Mutating a nanobody against ketohydroxyglutarate aldolase

The target is ketohydroxyglutarate aldolase from Azospirillaceae, possibly one domain of it: MPKITVNVLIADDKMDKFDEVIRACRRAGLQVEQEMPLTGTVTGLIESDVFDSLREIEGVSAVEVSRHIRTPPPIDQIQ

Starting nanobody, numbered sequentially along the chain: QVQLQESGGGLVQAGGSLRLSCAASGSTSGISIMGWYRQAPGKQRELVAVILRRSTNYADSVKGRFTISRDNAKNTVYLQMDSLRPEDTAVYYCNAFDFGNGGTDYWGQGTQVTVSS

Predicted starting complex, target first:
Amino acid sequence: MPKITVNVLIADDKMDKFDEVIRACRRAGLQVEQEMPLTGTVTGLIESDVFDSLREIEGVSAVEVSRHIRTPPPIDQIQ
Amino acid sequence: QVQLQESGGGLVQAGGSLRLSCAASGSTSGISIMGWYRQAPGKQRELVAVILRRSTNYADSVKGRFTISRDNAKNTVYLQMDSLRPEDTAVYYCNAFDFGNGGTDYWGQGTQVTVSS
Repeated sequence: MPKITVNVLIADDKMDKFDEVIRACRRAGLQVEQEMPLTGTVTGLIESDVFDSLREIEGVSAVEVSRHIRTPPPIDQIQ
Repeated sequence: QVQLQESGGGLVQAGGSLRLSCAASGSTSGISIMGWYRQAPGKQRELVAVILRRSTNYADSVKGRFTISRDNAKNTVYLQMDSLRPEDTAVYYCNAFDFGNGGTDYWGQGTQVTVSS
């Protein structure tokens, strides 16, 4: 399956566990490309048929699909 | 606090099947993600399959051939490996991730799977 770029938003009440949430995302198959701890966001690659599973992870408040090209998502693409 | 005990590895001919088991014991209530990784000689450890509360994810190389499942009553995760190929030869490790305990990974000792042509 092709990989897609996603933005994973960490819940406000789990910001003190940012690294733990990212490790969980990696266990679920996220290939992390960029971490933004101040905003609670991580960007990475995951197979397109399994990215929804990231929403099951404790501390993940949102998962948003970015453009298919491998660039960081523009801020204005986050809805 | 969590102990993982693997079994089921061995030698099998290509095209054959094996079933790996990983029994978790100890303080397991915080474990939400379990999975199987493998490491072949000269390669890095790679994800094979992971099971979450509702979802399963597989490496592309094993999709359609391997199936991960869980028996919550026994705190045991299984990896059914069908249509085995020589490139599946590796040490297979069970992993459990405990988010509540500081994001701790627990690993089994590994079980050797060898697939002969």

All structures and binding effects here were computed, and none was measured.

The first design made Val50Leu/Asn57Ile/Asp105Trp in the binder. In CDR2, Val50 lay against target Ala28 and Asn57 hydrogen-bonded to that residue's backbone, while Asp105 in CDR3 formed a salt bridge with target Arg27. Predicted affinity worsened sharply, and the binder could not be placed reliably. Hydrophobic replacements probably left both polar partners unsatisfied.

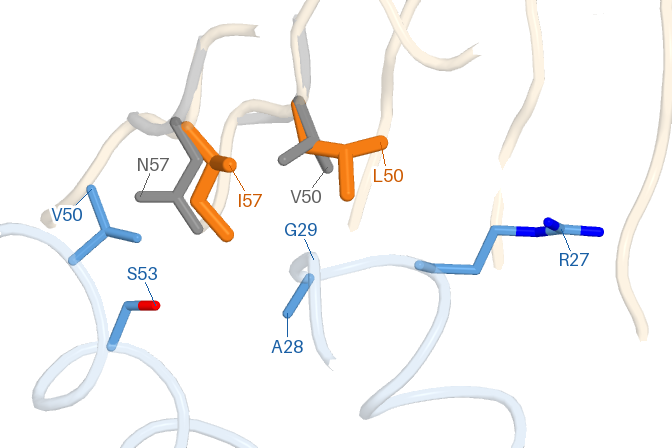
Asn57Ile/Val50Leu overlaid on the earlier pose near target Arg27 and Ala28, with old side chains gray, new ones orange and target residues blue. Throughout, dashed lines are the polar contacts of just the one model drawn; a bond that most other predictions lack is treated as absent in the text.

Asn95Pro/Gly102Pro changed CDR3, where Asn95 grazed target Arg27 and the Gly102 backbone hydrogen-bonded to target Arg23. Under these mutations, modelled affinity went far down, with no dependable pose. Proline restricts the backbone and lacks an amide hydrogen, so either substitution could have distorted the loop.

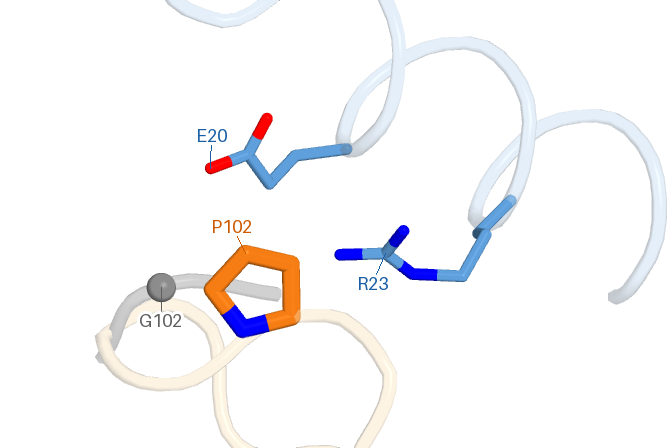
Gly102Pro overlaid on the earlier pose near target Glu20 and Arg23.

Next came Tyr58Arg/Asn95Trp/Gly103Arg. Tyr58 had no regular partner, Asn95 skirted target Arg27, and the Gly103 backbone bonded to target Arg23. The variant lost much of its predicted affinity, and its placement was uncertain. Added bulk and positive charge near target arginines were plausible culprits.

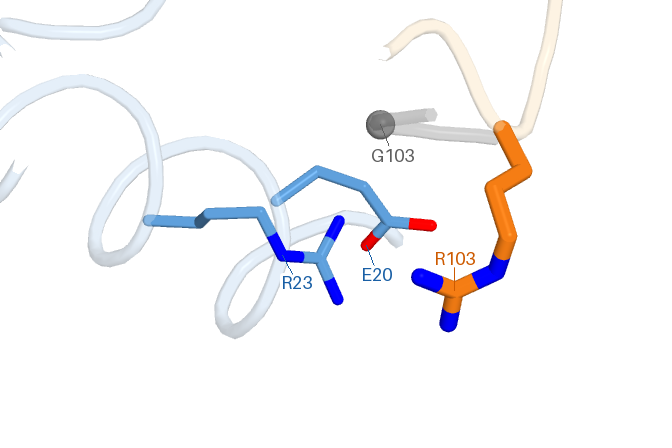
Gly103Arg near target Glu20 and Arg23.

Phe97Trp/Gly100Leu enlarged a CDR3 ring resting on target Arg23, Ala24 and Arg27, along with a glycine that made no lasting contact. Computed affinity worsened, and no clear binding mode emerged. Tryptophan may have been too broad for that helix face, or the loop may have needed glycine's flexibility.

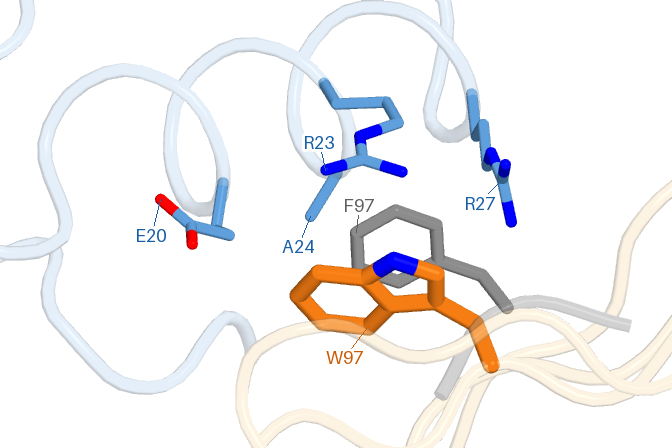
Phe97Trp near target Glu20, Arg23, Ala24 and Arg27.

Asn95Val/Asp105Gln replaced the asparagine beside target Arg27 and the aspartate paired with it. Expected affinity went down steeply, leaving the pose in doubt. Glutamine can hydrogen-bond but cannot balance arginine's charge, which may have mattered, though valine could share the blame.

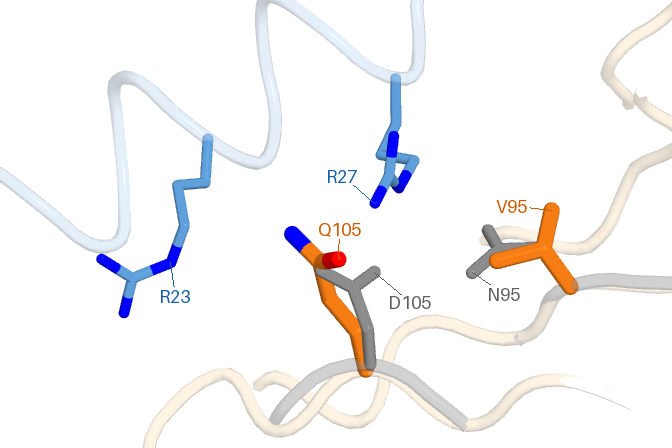
Asp105Gln/Asn95Val overlaid on the earlier pose near target Arg23 and Arg27.

In Val50Ile/Leu52Glu/Asp105Ser, the original Val50 touched target Ala28, Leu52 nestled among target Ala28, Glu56 and Ile57, and Asp105 paired with Arg27. This variant was predicted to lose a great deal of affinity and had no credible pose. Besides removing the salt bridge, it put a likely unwelcome acid on a largely nonpolar patch beside Glu56.

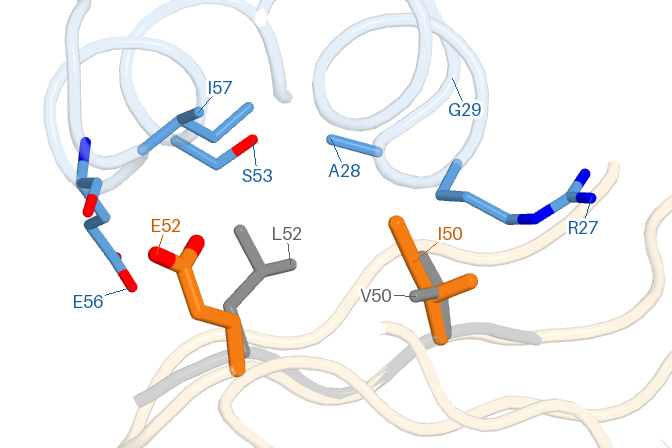
Leu52Glu/Val50Ile overlaid on the earlier pose near target Ala28, Glu56 and Ile57.

Leu52Tyr/Arg54Tyr altered that same leucine and an arginine that leaned on target Glu56 and bonded to it through its backbone. Predicted affinity was much worse, and the complex was poorly defined. The aromatic rings may have crowded CDR2 away from Glu56.

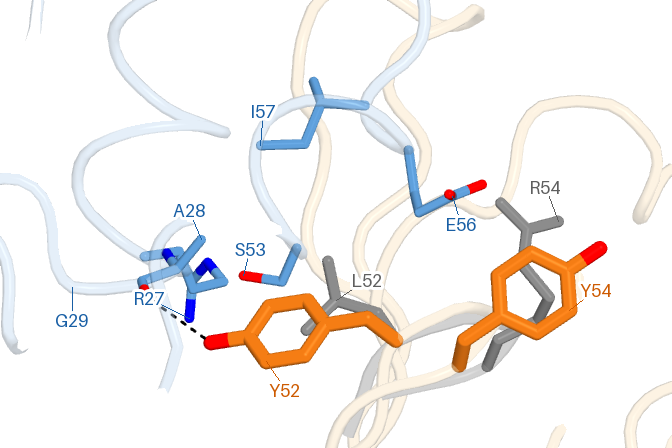
Leu52Tyr/Arg54Tyr near target Ala28, Glu56 and Ile57.

Phe99Tyr/Asp105Asn involved the CDR3 phenylalanine touching target Lys14, Lys17, Glu20, Val21 and Glu58, plus the partner of Arg27. Modelled affinity went far down, with no trustworthy placement. Asparagine keeps roughly aspartate's shape, pointing to the lost charge, but the new tyrosine hydroxyl could also have interfered.

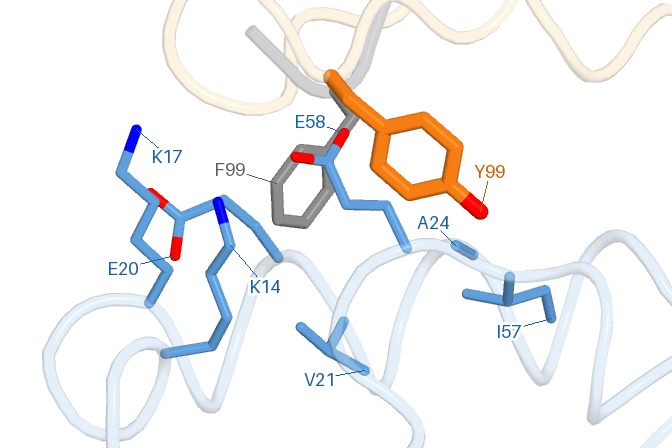
Phe99Tyr near target Lys17, Glu20, Val21 and Glu58.

Gly30Ser/Ile33Val/Met34Ile changed CDR1, where Ile33 met target Ala24 and Arg27 and the other two had no consistent contact. The variant lost predicted affinity, and its pose was unresolved. Valine may have fallen short of the helix, or its neighbors may have reshaped the loop.

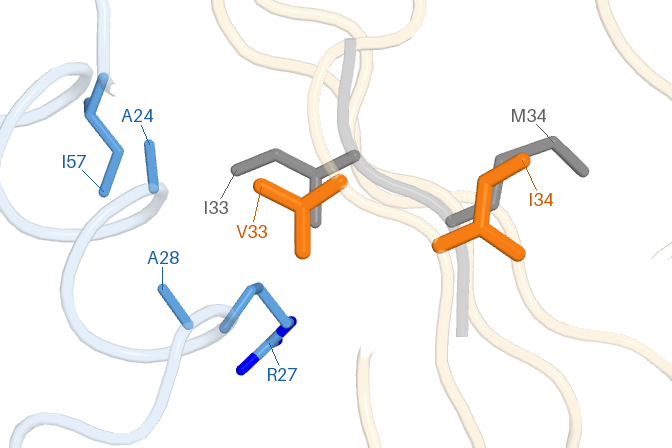
Ile33Val/Met34Ile near target Ala24 and Arg27.

Ser55Gly removed a CDR2 side chain that touched target Ser53 and hydrogen-bonded to target Glu56. Computed affinity improved, making this the incumbent. Gly55 kept the backbone bond to Glu56, while binder Asn57 gained a bond to the target's Arg27 backbone and settled against Ala28. Binder Ile33 and Tyr37 stopped packing against Arg27, and binder Val50 left Ala28. Glycine perhaps let the turn relax into a better position.

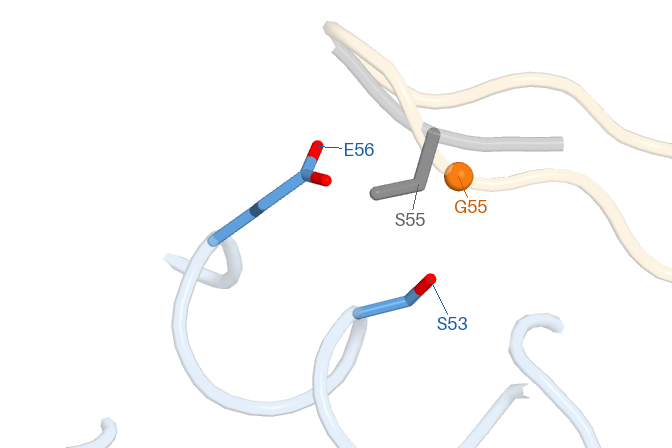
Ser55Gly near target Ser53 and Glu56.

On that background came Phe97Tyr/Phe99Leu. Phe97 now lay on target Arg23 and Arg27, and Phe99 spanned the patch around target Val21. Predicted affinity went up, and both mutations were kept. Tyr97 covered Arg23, Ala24 and Arg27 and hydrogen-bonded to the target's Glu20 backbone. Leu99 retained Glu20, Val21 and Glu58 but left the lysines. The hydroxyl plausibly anchored the ring, although the two effects were not separated.

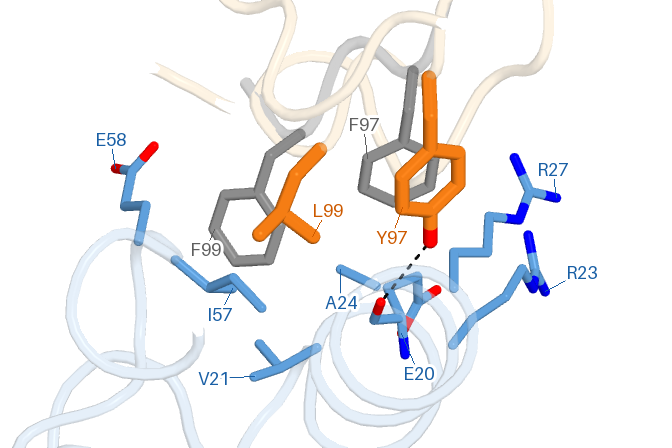
Phe99Leu/Phe97Tyr near target Glu20, Val21, Arg23, Ala24 and Glu58.

Arg54His changed a residue whose backbone bonded to target Glu56. The variant kept about the same modelled affinity, so the incumbent stayed. Histidine preserved the bond and also rested against Glu56, suggesting that the backbone mattered more here than the positive charge.

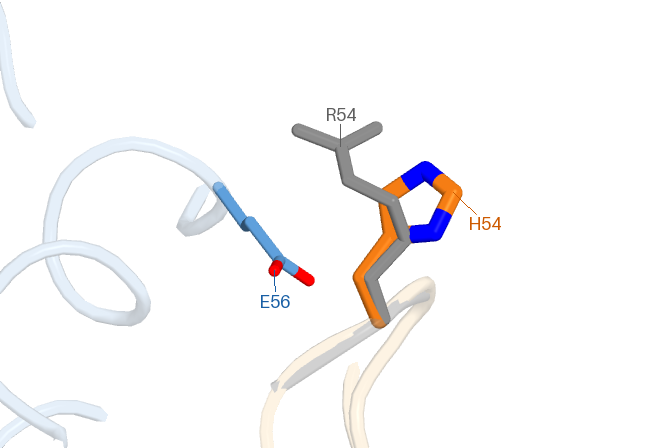
Arg54His beside target Glu56.

Tyr97Ser replaced the ring that covered target Arg23, Ala24 and Arg27 and bonded to the Glu20 backbone. Predicted affinity worsened drastically, and no convincing pose remained. As a single mutation, it implicated this side chain directly. Serine also has a hydroxyl, but presumably lacked the reach and packing surface.

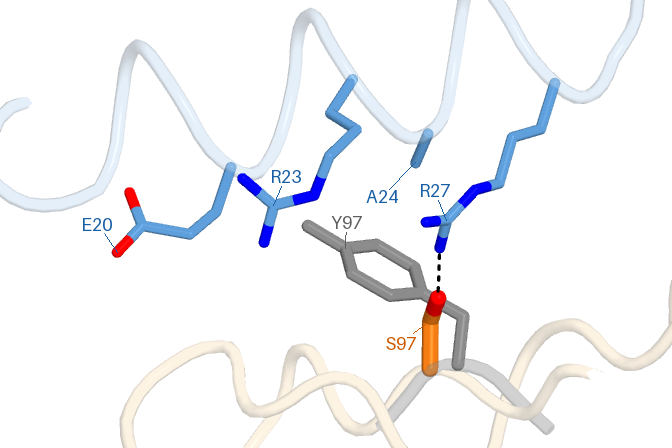
Tyr97Ser near target Glu20, Arg23, Ala24 and Arg27.

Ser32Gln/Ile33Leu/Gly102Thr followed. Ser32 had no stable contact, Ile33 sat on target Ala24, and Gly102 only brushed target Glu20. Expected affinity went up, and this became the incumbent. Gln32 lay against target Glu58 and hydrogen-bonded to both its side chain and backbone. Leu33 stayed on Ala24, and Thr102 found no steady partner. Binder Tyr97 traded packing on Arg27 for Glu20, and Gly103 lost its bond to Arg23. Glutamine's longer reach was the likeliest benefit, though it was never tested alone.

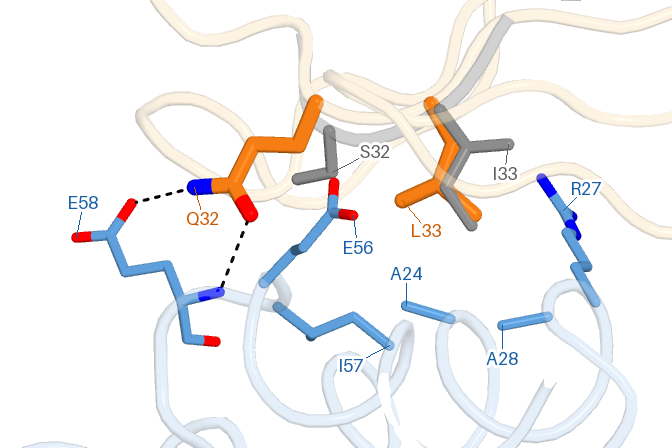
Ile33Leu/Ser32Gln near target Ala24 and Glu58.

In Val50Ile/Leu52Phe/Gly100Tyr, binder Val50 had been just within reach of target Arg27, Leu52 occupied the Ala28, Glu56 and Ile57 patch, and Gly100 skimmed target Lys17 and Glu58. The variant lost heavily in predicted affinity. Ile50 changed little, Phe52 added target Ser53, Tyr100 engaged Lys14, Lys17 and Glu58, and binder Asp105 gained a salt bridge to Arg23. However, binder Arg53 and Arg54 lost their backbone bonds to Glu56, and Tyr37 lost its bond to Arg27. The extra bulk may have pushed these anchors out of alignment.

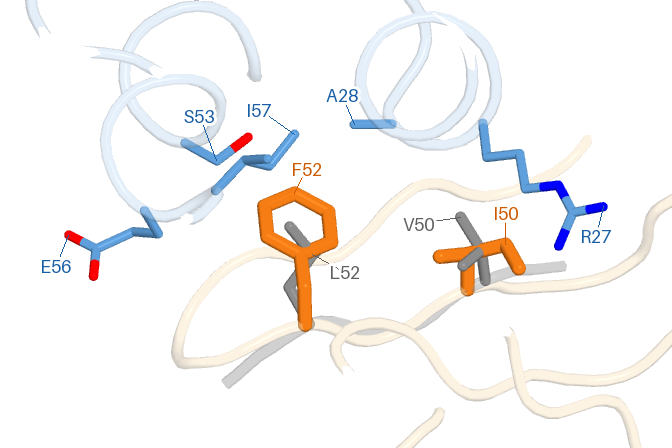
Leu52Phe/Val50Ile near target Arg27, Ala28, Ser53, Glu56 and Ile57.

Asn57Arg lengthened the binder residue that bonded to the target's Arg27 backbone and touched Ala28. Computed affinity worsened. Arg57 kept both interactions, added a bond to the target's Arg26 backbone and reached Gly29, so the contacts did not explain the drop. Repulsion from the nearby arginines was one possibility.

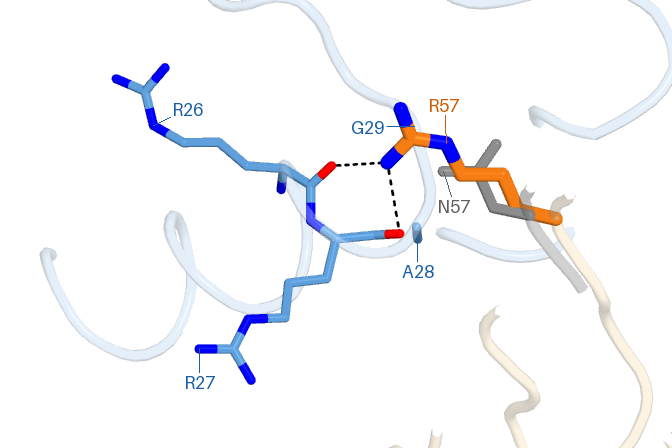
Asn57Arg near target Arg26, Arg27, Ala28 and Gly29.

Leu33Phe/Arg54His/Asp105Gln changed the residues contacting target Ala24, Glu56 and Arg27, respectively. Modelled affinity went down sharply, and the binder had no well-defined position. Since His54 had been tolerated alone, suspicion fell on the larger ring at 33 and the missing charge at 105.

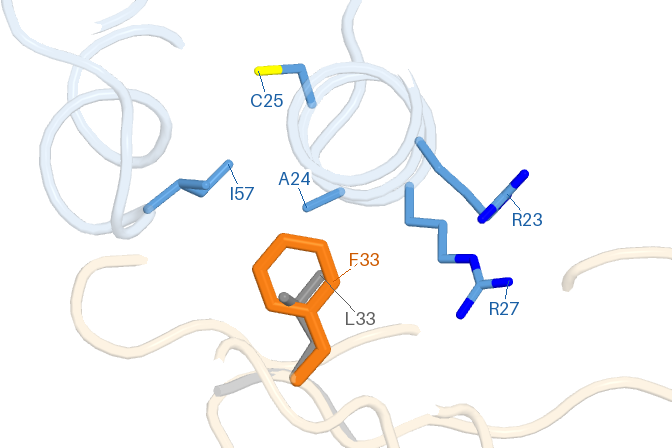
Leu33Phe overlaid on the earlier pose near target Arg23, Ala24 and Arg27.

The best design overall carried Ser32Gln/Ile33Leu/Ser55Gly/Phe97Tyr/Phe99Leu/Gly102Thr. It was predicted to bind far better than the start, with a confidently modelled interface.

Final sequence: QVQLQESGGGLVQAGGSLRLSCAASGSTSGIQLMGWYRQAPGKQRELVAVILRRGTNYADSVKGRFTISRDNAKNTVYLQMDSLRPEDTAVYYCNAYDLGNTGTDYWGQGTQVTVSS

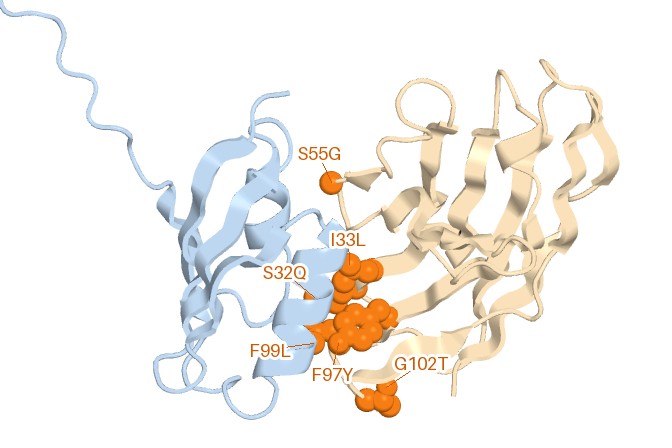
The final complex, with the target pale blue, the binder pale orange and side chains that differ from the start as orange spheres.

For this target, the predictions favored a binder that covered the helix from Glu20 to Ala28 and held the adjoining Glu56 to Glu58 stretch. On the helix, they favored tyrosine at binder position 97, leucines at 33 and 99, and polar partners for target Arg27 at Tyr37, Asn57, Asn95 and Asp105. Every design that replaced Asp105 or Asn95 was predicted to be much weaker, though always alongside other mutations. On the adjoining stretch, they favored Leu52 against target Ala28 and Ile57, the backbone of binder residues 53 to 55 bonding to Glu56, glycine at 55, and Gln32 reaching Glu58.

The clearest things to avoid were serine at binder position 97 and arginine at 57. Aromatic or acidic residues at 52 and prolines in CDR3 also appeared only in poorly rated combinations. Added contacts did not reliably raise predicted affinity, so keeping the bonds to target Arg27 and Glu56 looked like the safer priority.